# Reshaping an antibody against a Spo0A C-terminal domain protein

The starting design is an antibody Fv that sits on a mostly helical face of its target, the sporulation initiation factor Spo0A C-terminal domain-containing protein from Hornefia. Every structure and binding outcome here is a computational prediction, and none comes from an experiment.

Target sequence, possibly one domain of the protein: MNQKRNSMLYCEIGRHVRELGIHSSMTGYLYLCDCCLLIRENMNLLYQIQKGLYVMVGEINNVSPCNVEKCVRKAIAAAWQKDPDRMKDRLRAYFPEEITRRPTATEVLSYVIWRINVENPEAF

Starting design: VH: EVQLVQSGAEVKKPGSSVKVSCKASGYTISSQPIHWVRQAPGQGLEWIGEILDVFGILNYNQKFKDRATLTVDKSTSTAYMELSSLRSEDTAVYYCARANLGEDNGNPLDIWGQGTLVTVSS VL: DIQMTQSPSSVSASVGDRVTITCKASQGINNFLAWYQQKPGKSPKLLIYAAGTLQSGVPSRFSDSGSGTDFTLTISSLQPEDFATYFCQQRSINTVTFGGGTKVEIK

Co-folded model of the target and the binder:
């Protein structure tokens, strides 16, 4: 994981996460970026967020999956509370329906992965 | 209102192929998983596979991996299941079903098509 | 591969009866179990998902319980519209498996 955190892909993931208004000082920012790296390696992790994805992120960061979930949820909530219009405007590019409530982690992750795939279909 | 409407019944000879269509309305077909499930007469439900088109995810039951092909045509909002090398035991009702991709809900099959009877007879 | 063994294969019951259906996984699964109802000639209908969440419009007489390998669907007071076949379903990361089904019949 540390090697992959130094990749150009990781930088692009970070940029899209920050564009949603999620601040890089929050622990949930780090976990969201790790989630995206793992999903890019195995897209099926979108089907098992808490029992698969958050377990893997927890192992990498030496924290519980519950702690991963909590930190991710709080990071999304903080960004939504500060500037919901920023988050809505970004998410509108992918979601046909307008998001009128705080997005879920699945929605945030799906959006970021979609942006990465569209902008960098072959990351090398 | 979300709906899945399938193509009509088909009668096929052994060794041939069938392609069942599933037209979605009320949502964007490529952004949610579509599953295919069959039910032989008097039998239970058997999962064939799933496709999540936007991310290129294709998962097949290993029993069907060599004979089944799942696709999505975004422009017509239609999913397809093609099954080749048909045998008499492939006689069944074939269903498409939408899963709602969600955070730790197990992605249940919340919307089902009406089913398509495929009969394979010599 | 995870096998889902459903029992009983059929049950005869009267209106007002409490009906219990069990589903057993061949190895531990997460709490991503779903239950479906199917009436003759109809498509399956989702009842319960995520081990305990009722789908919208499903009566409260339906409930489930269990964890690990053993799961149970309960109909607390059987109604005439509940005579149907019931299926459990599990999902792993890349595979879906259904139980064999339980037919609930009028007696």
């Amino acid at each position: 994981m540390n090697q992959k955190r130094n990749s150009m892909l990781y930088c692009e993931i970070g940029r899209h996460v920050r564009e949603l208004g999620i601040h890089s000082s929050m622990t949930g920012y780090l976990y969201l970026c790790d989630c995206c790296l793992l999903i890019r390696e195995n897209m099926n992790l979108l089907y098992q967020i808490q029992k698969g994805l958050y377990v893997m992120v927890g192992e990498i960061n030496n924290v519980s999956p519950c702690n991963v979930e909590k930190c991710v949820r709080k990071a999304i909530a903080a960004a939504w509370q500060k500037d919901p219009d920023r988050m809505k405007d970004r998410l509108r590019a992918y979601f046909p329906e307008e998001i009128t409530r705080r997005p879920t982690a699945t929605e945030v992750l799906s959006y970021v992965i979609w942006r990465i795939n569209v902008e960098n279909p072959e990351a090398f | 209102e979300v709906q899945l409407v399938q193509s009509g019944a088909e009668v096929k000879k052994p060794g041939s192929s069938v392609k069942v269509s599933c037209k979605a309305s009320g949502y964007t077909i490529s952004s949610q998983p579509i599953h295919w499930v069959r039910q032989a007469p008097g039998q239970g439900l058997e999962w064939i596979g799933e496709i999540l088109d936007v991310f290129g995810i294709l998962n097949y039951n290993q029993k069907f991996k060599d004979r089944a092909t799942l696709t999505v045509d975004k422009s017509t909002s239609t999913a397809y299941m093609e099954l080749s090398s048909l045998r008499s035991e492939d006689t069944a009702v074939y269903y498409c079903a939408r899963a709602n991709l969600g955070e730790d809900n197990g992605n249940p099959l919340d919307i089902w098509g009406q089913g398509t009877l495929v009969t394979v007879s010599s | 591969d995870i096998q889902m063994t459903q029992s009983p294969s059929s049950v005869s019951a009267s209106v007002g009866d409490r009906v219990t259906i069990t589903c057993k996984a061949s190895q531990g699964i997460n709490n991503f179990l779903a239950w479906y109802q199917q009436k003759p000639g109809k498509s399956p209908k989702l009842l319960i998902y995520a081990a305990g969440t009722l789908q919208s419009g499903v009566p409260s007489r339906f409930s489930d319980s269990g964890s690990g390998t053993d799961f149970t669907l309960t109909i607390s007071s059987l109604q005439p519209e509940d005579f149907a076949t019931y299926f459990c379903q599990q999902r792993s990361i890349n595979t879906v498996t259904f139980g064999g089904g339980t037919k609930v019949e009028i007696k």

Numbering runs sequentially along each chain, without an antibody numbering scheme. Binder residues are labelled heavy or light.

Target Tyr47 lies among heavy Pro33, Glu50, Ile57 and Leu101 and light Arg91. Heavy Phe55 rests on a largely hydrophobic patch of target Met43, Leu46, Ser110, Ile113 and Trp114. CDR-H3 hydrogen-bonds to the target backbone, while light Ile93 covers target Asn44, Leu45 and Gln48.

Each round tests a substitution against the parent sequence, meaning the best design so far.

## Round 1: light p.Asn94Phe

Light Asn94, in CDR-L3, only grazes target Asn44. Versus the parent sequence, p.Asn94Phe is predicted to bind worse and is dropped. The ring packs against target Asn44, and heavy Thr28 meets target Pro96, gains that do not explain the decline.

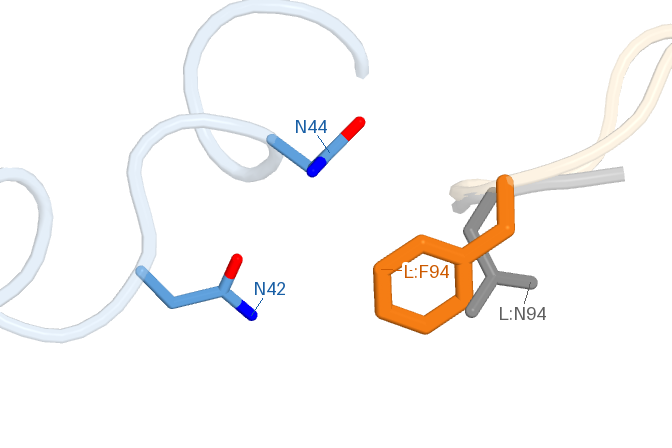
Light p.Asn94Phe beside target Asn42 and Asn44, with the old side chain gray, the new one orange and target residues blue. In every panel, a dashed line is a polar contact in that particular model; the text follows the consensus of the predictions, so the two can differ.

## Round 2: heavy p.Asn107Tyr

Heavy Asn107, in CDR-H3, brushes target Tyr47. In the model, p.Asn107Tyr is probably indistinguishable from the parent sequence, which stays. The tyrosine lies against target Tyr47 and hydrogen-bonds to the Leu46 backbone, and the heavy Gly102 backbone bonds to target Thr104. Light Phe32 leaves target Gln48, perhaps offsetting those gains.

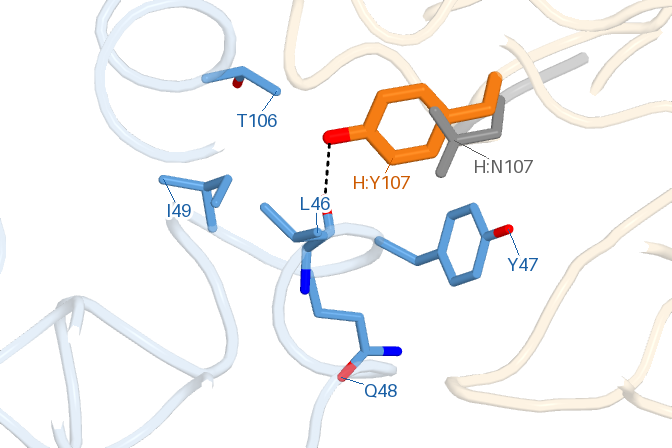
Heavy p.Asn107Tyr near target Leu46, Tyr47 and Gln48.

## Round 3: light p.Ser92Asp

Light Ser92, in CDR-L3, just reaches target Gln48. After p.Ser92Asp, predicted affinity is about the same, so serine stays. Aspartate makes equally faint contact, suggesting that its charge finds little to engage.

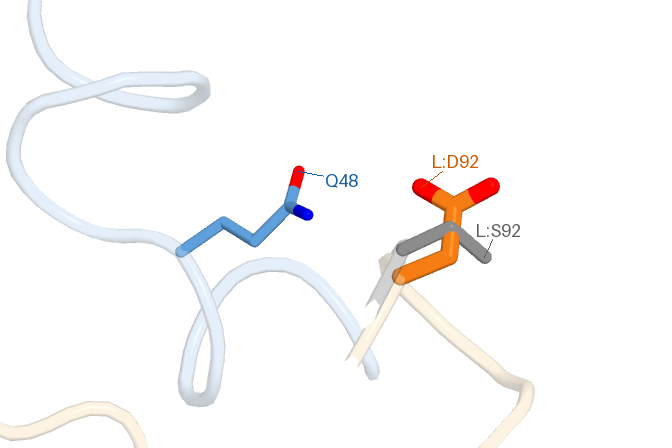
Light p.Ser92Asp beside target Gln48.

## Round 4: light p.Ile93Trp

Light Ile93, in CDR-L3, packs against target Asn44, Leu45 and Gln48. The computed call on p.Ile93Trp is worse, and it is discarded. Tryptophan touches the same residues, and heavy Glu103 gains a hydrogen bond to the target Thr106 backbone. The broad ring may simply fit this surface less well.

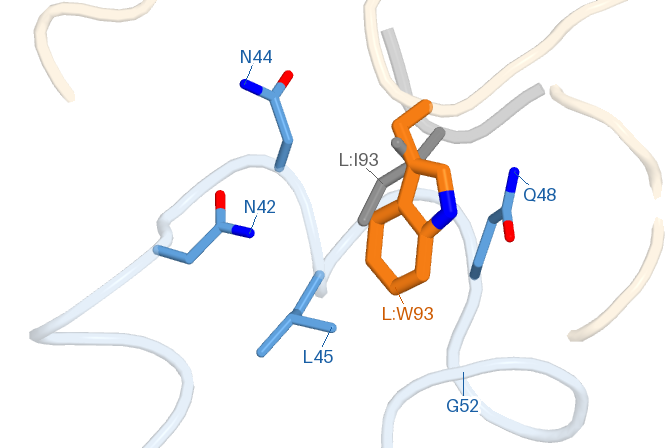
Light p.Ile93Trp against target Asn44, Leu45 and Gln48.

## Round 5: light p.Arg91His

Light Arg91, in CDR-L3, lies against target Tyr47. Versus the parent sequence, p.Arg91His is predicted to bind far worse, so arginine stays. No reliable pose emerges to inspect. Histidine may lack the reach and steady positive charge that suit arginine to an aromatic neighbour.

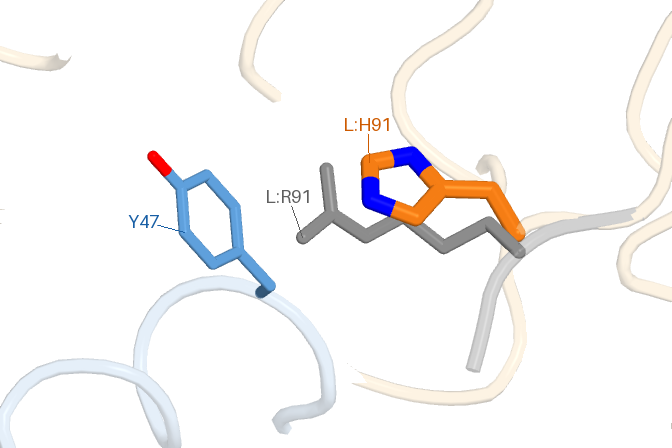
Light p.Arg91His laid onto the parent's pose, beside target Tyr47.

## Round 6: light p.Ile93Thr

This substitution returns to light Ile93 and its seat on target Asn44, Leu45 and Gln48. The prediction flags p.Ile93Thr as probably far looser than the parent sequence, and it is dropped. The variant cannot be placed with confidence. Threonine is also branched but smaller and polar, so together with tryptophan it suggests a preference for a medium-sized hydrophobic side chain.

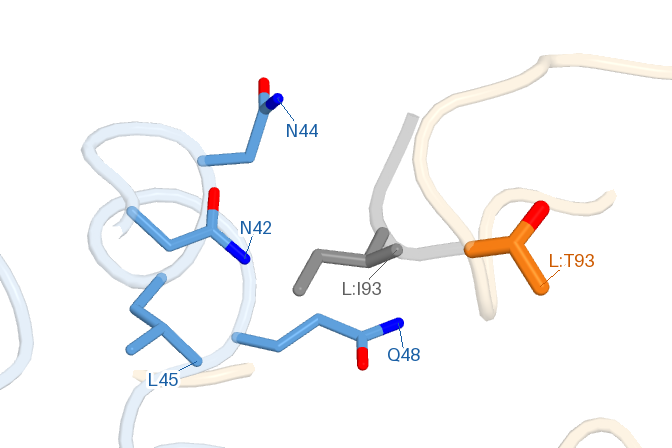
Light p.Ile93Thr laid onto the parent's pose, near target Asn44, Leu45 and Gln48.

## Round 7: heavy p.Asn107Leu

Leucine replaces heavy Asn107 at the edge of target Tyr47. After p.Asn107Leu, modelled affinity is essentially unchanged, and the parent sequence stands. The new leucine and heavy Leu52 both pack against target Tyr47, but heavy Glu50 loses its hydrogen bond to that residue, plausibly an even trade.

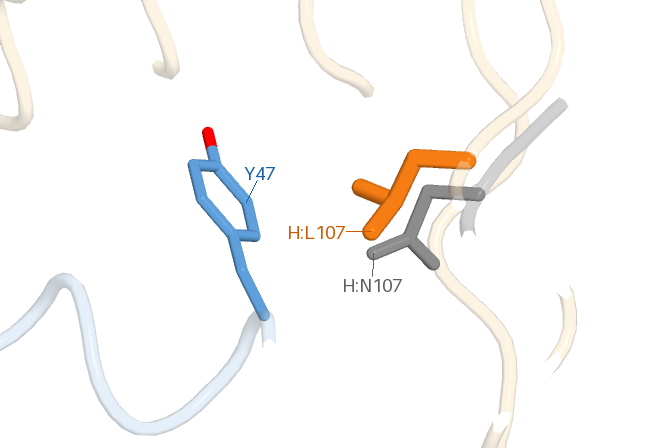
Heavy p.Asn107Leu beside target Tyr47.

## Round 8: heavy p.Asp104Glu

Heavy Asp104, in CDR-H3, rests on target Gln50 and hydrogen-bonds to its backbone. For p.Asp104Glu, the computed call is no real difference, so aspartate stays. The longer acid keeps the packing but loses the bond, and light Phe32 leaves target Gln48. Neither lost contact seems essential.

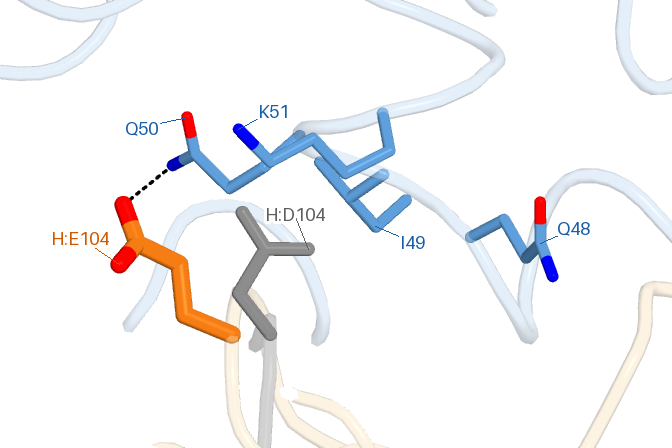
Heavy p.Asp104Glu alongside target Gln48, Ile49, Gln50 and Lys51.

## Round 9: light p.Asn30Ser

Light Asn30, in CDR-L1, leans on target Lys51. Versus the parent sequence, p.Asn30Ser is expected to bind about equally well and is not adopted. Serine exchanges the packing for a hydrogen bond to that lysine, so either small polar residue appears to serve.

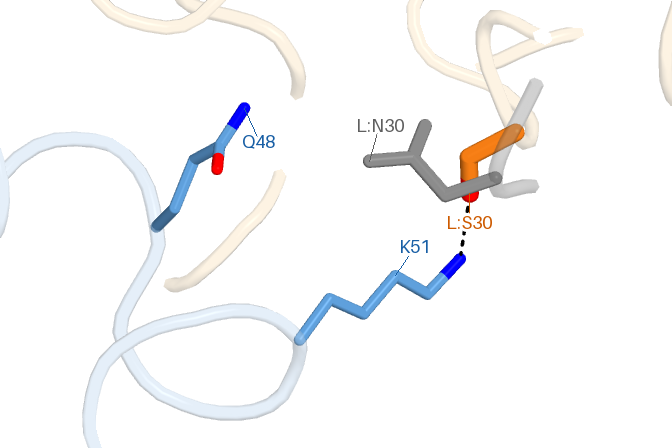
Light p.Asn30Ser near target Gln48 and Lys51.

## Round 10: heavy p.Leu52Ala

Heavy Leu52, in CDR-H2, makes only glancing contact with target Tyr47. The model marks p.Leu52Ala as probably far looser than the parent sequence, so leucine stays. No dependable pose results. Such a faint contact cannot easily explain the loss, but leucine may brace the loop carrying heavy Phe55 and Ile57.

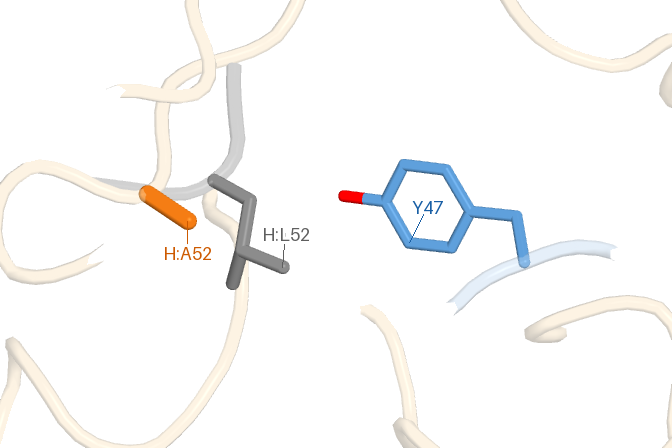
Heavy p.Leu52Ala beside target Tyr47.

## Round 11: heavy p.Leu101Val

Heavy Leu101, in CDR-H3, bridges target Tyr47 and Thr106. After p.Leu101Val, predicted affinity is far lower, and the substitution is discarded. The bound arrangement is uncertain. Valine is still hydrophobic, but it is shorter and branches nearer the backbone, so it may fail to span the gap.

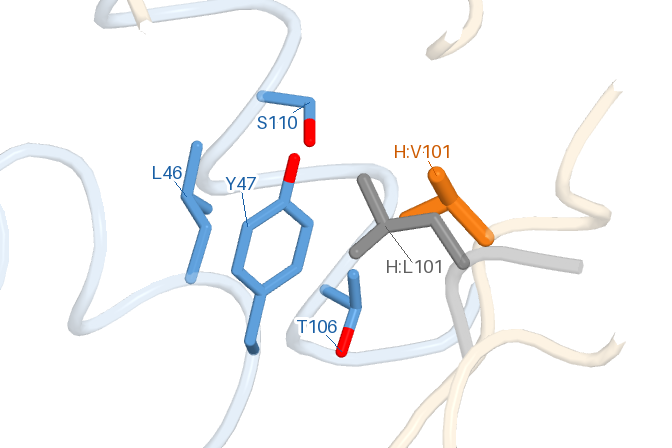
Heavy p.Leu101Val among target Leu46, Tyr47, Thr106 and Ser110.

## Round 12: heavy p.Asn105Asp

Heavy Asn105, in CDR-H3, has no lasting contact with the target. The computed call on p.Asn105Asp is better, and it joins the parent sequence.

The aspartate packs against target Gln48 and Gln50 and hydrogen-bonds to the backbone of target Ile49 and Gln50. Heavy Asp104 lets go of target Gln50, while light Phe32 shifts to that residue from target Gln48. Carboxylates readily accept hydrogen bonds from backbone NH groups, and this one is probably better placed than its neighbour.

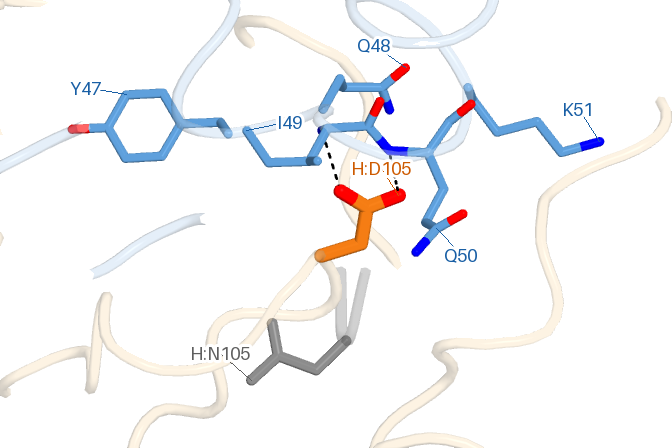
Heavy p.Asn105Asp alongside target Gln48, Ile49, Gln50 and Lys51.

## Round 13: light p.Arg91Ala

Light Arg91 still lies against target Tyr47, and its backbone now hydrogen-bonds to target Gln48. Versus the new parent sequence, p.Arg91Ala is predicted to bind worse and is dropped.

Alanine makes no persistent contact. Heavy Thr28, Ser31 and Leu52 gain packing with target Pro96, Tyr94 and Tyr47, respectively. Meanwhile heavy Ile57 leaves target Tyr47, heavy Asn59 loses its bond to target Asn44, and light Asn30 leaves target Lys51. Alongside the histidine result, this suggests that the long arginine helps seat the whole interface.

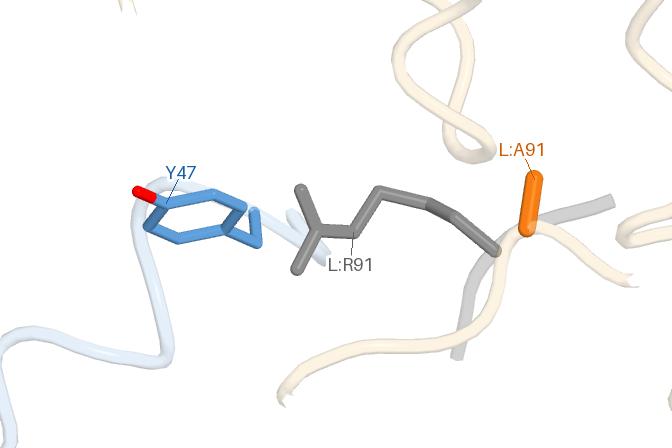
Light p.Arg91Ala beside target Tyr47.

## Round 14: heavy p.Glu103Asp

Heavy Glu103, in CDR-H3, bonds to target Ala105 and Thr106 in the starting design but only skims Thr106 in the current parent. The prediction flags p.Glu103Asp as probably tighter, and it is carried forward.

Aspartate packs against target Ala105 and hydrogen-bonds to the backbone of target Ala105 and Thr106, as well as the threonine side chain. Its own backbone bonds to target Gln50 and Thr106. With charge unchanged, the likely advantage is a shorter, less flexible side chain that lets the loop settle closely.

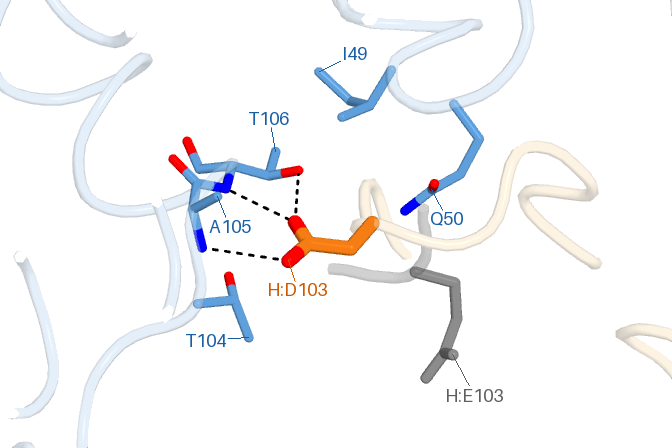
Heavy p.Glu103Asp near target Gln50, Ala105 and Thr106, with the old binder laid onto the new pose.

## Round 15: heavy p.Ser31Lys

Heavy Ser31, in CDR-H1, scarcely reaches target Tyr94. After p.Ser31Lys, predicted affinity is higher, and the substitution enters the parent sequence. Lysine packs against target Tyr94 and hydrogen-bonds to its backbone, while heavy Val54 loses its packing there. The longer side chain probably lays its hydrocarbon portion against the tyrosine while delivering an amine to the carbonyl.

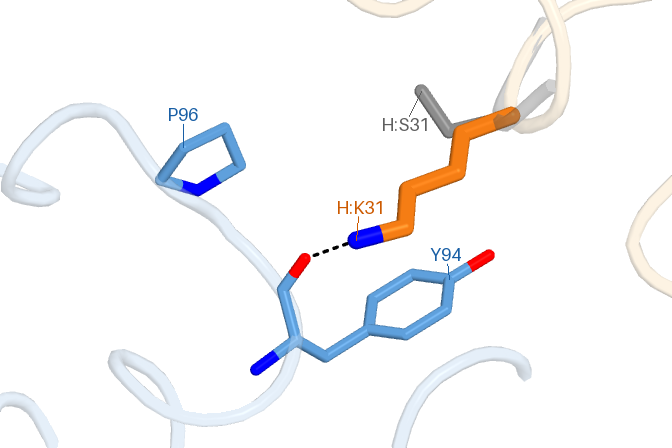
Heavy p.Ser31Lys near target Tyr94 and Pro96.

## Round 16: heavy p.Gly102Ser

Heavy Gly102, in CDR-H3, hydrogen-bonds through its backbone to target Thr106. For p.Gly102Ser, the computed call is no clear difference, so glycine stays. Serine keeps the same bond, and its side chain apparently adds little.

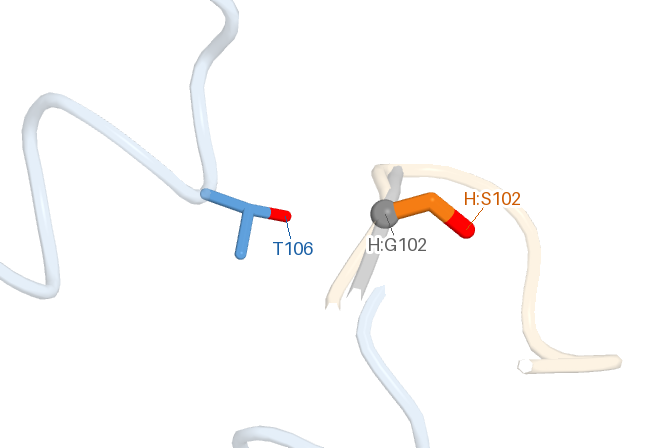
Heavy p.Gly102Ser beside target Thr106.

## Round 17: heavy p.Leu109Ile

Heavy Leu109, in CDR-H3, does not consistently touch the target. Versus the parent sequence, p.Leu109Ile is predicted to bind about equally well and is not kept. Isoleucine also stays off the target, which probably explains the tolerance, although heavy Val54 regains its packing against target Tyr94.

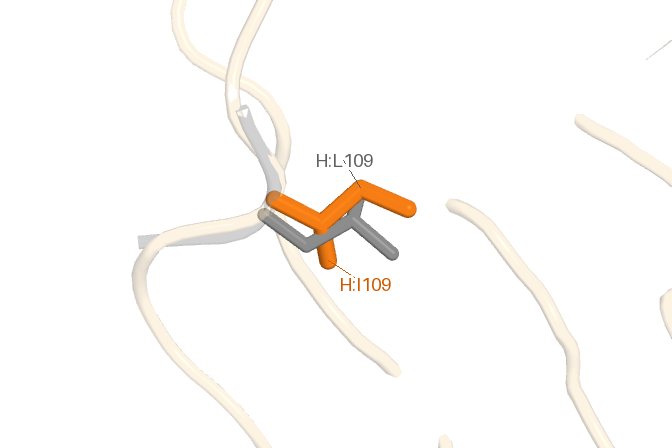
Heavy p.Leu109Ile, with no target residue close enough to draw.

## The resulting design

The best design carries heavy p.Ser31Lys, p.Glu103Asp and p.Asn105Asp, with the light chain unchanged. It is predicted to bind far better than the starting design, and its interface is modelled with confidence.

Final sequence: VH: EVQLVQSGAEVKKPGSSVKVSCKASGYTISKQPIHWVRQAPGQGLEWIGEILDVFGILNYNQKFKDRATLTVDKSTSTAYMELSSLRSEDTAVYYCARANLGDDDGNPLDIWGQGTLVTVSS VL: DIQMTQSPSSVSASVGDRVTITCKASQGINNFLAWYQQKPGKSPKLLIYAAGTLQSGVPSRFSDSGSGTDFTLTISSLQPEDFATYFCQQRSINTVTFGGGTKVEIK

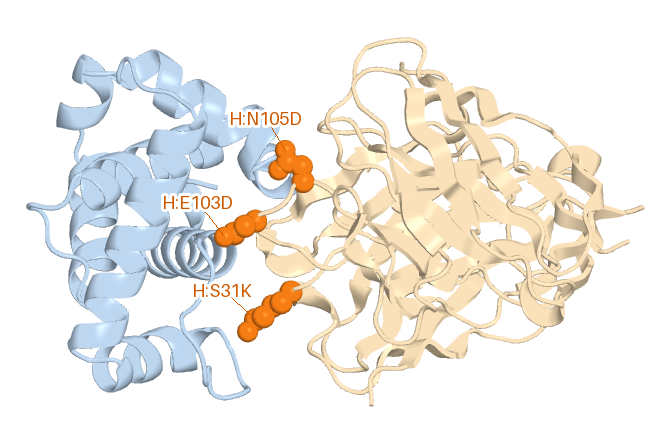
The final complex, with the target pale blue, the binder pale orange and the substituted side chains as orange spheres.

## What this target wants from a binder

The predictions favor a snug enclosure for target Tyr47, with leucine's reach at heavy 101, a long arginine at light 91 and a supporting leucine at heavy 52. Light 93 does best with a medium-sized hydrophobic isoleucine. Heavy Pro33, Glu50, Phe55, Ile57 and Asn59 also line the final interface, though no substitution tests them.

The predicted gains come from side chains that reach the target's backbone. Short acids suit heavy 103, facing target Ala105 and Thr106, and heavy 105, facing target Ile49 through Lys51. Lysine at heavy 31 offers both packing and a hydrogen-bond donor to target Tyr94.

The predictions argue against shrinking heavy Leu52, heavy Leu101 or light Arg91, putting a small polar residue at light 93, or placing bulky aromatics at light 93 or 94. Extra packing alone, as at heavy 107, need not improve predicted binding, and a residue that hardly touches the target may still be costly to trim.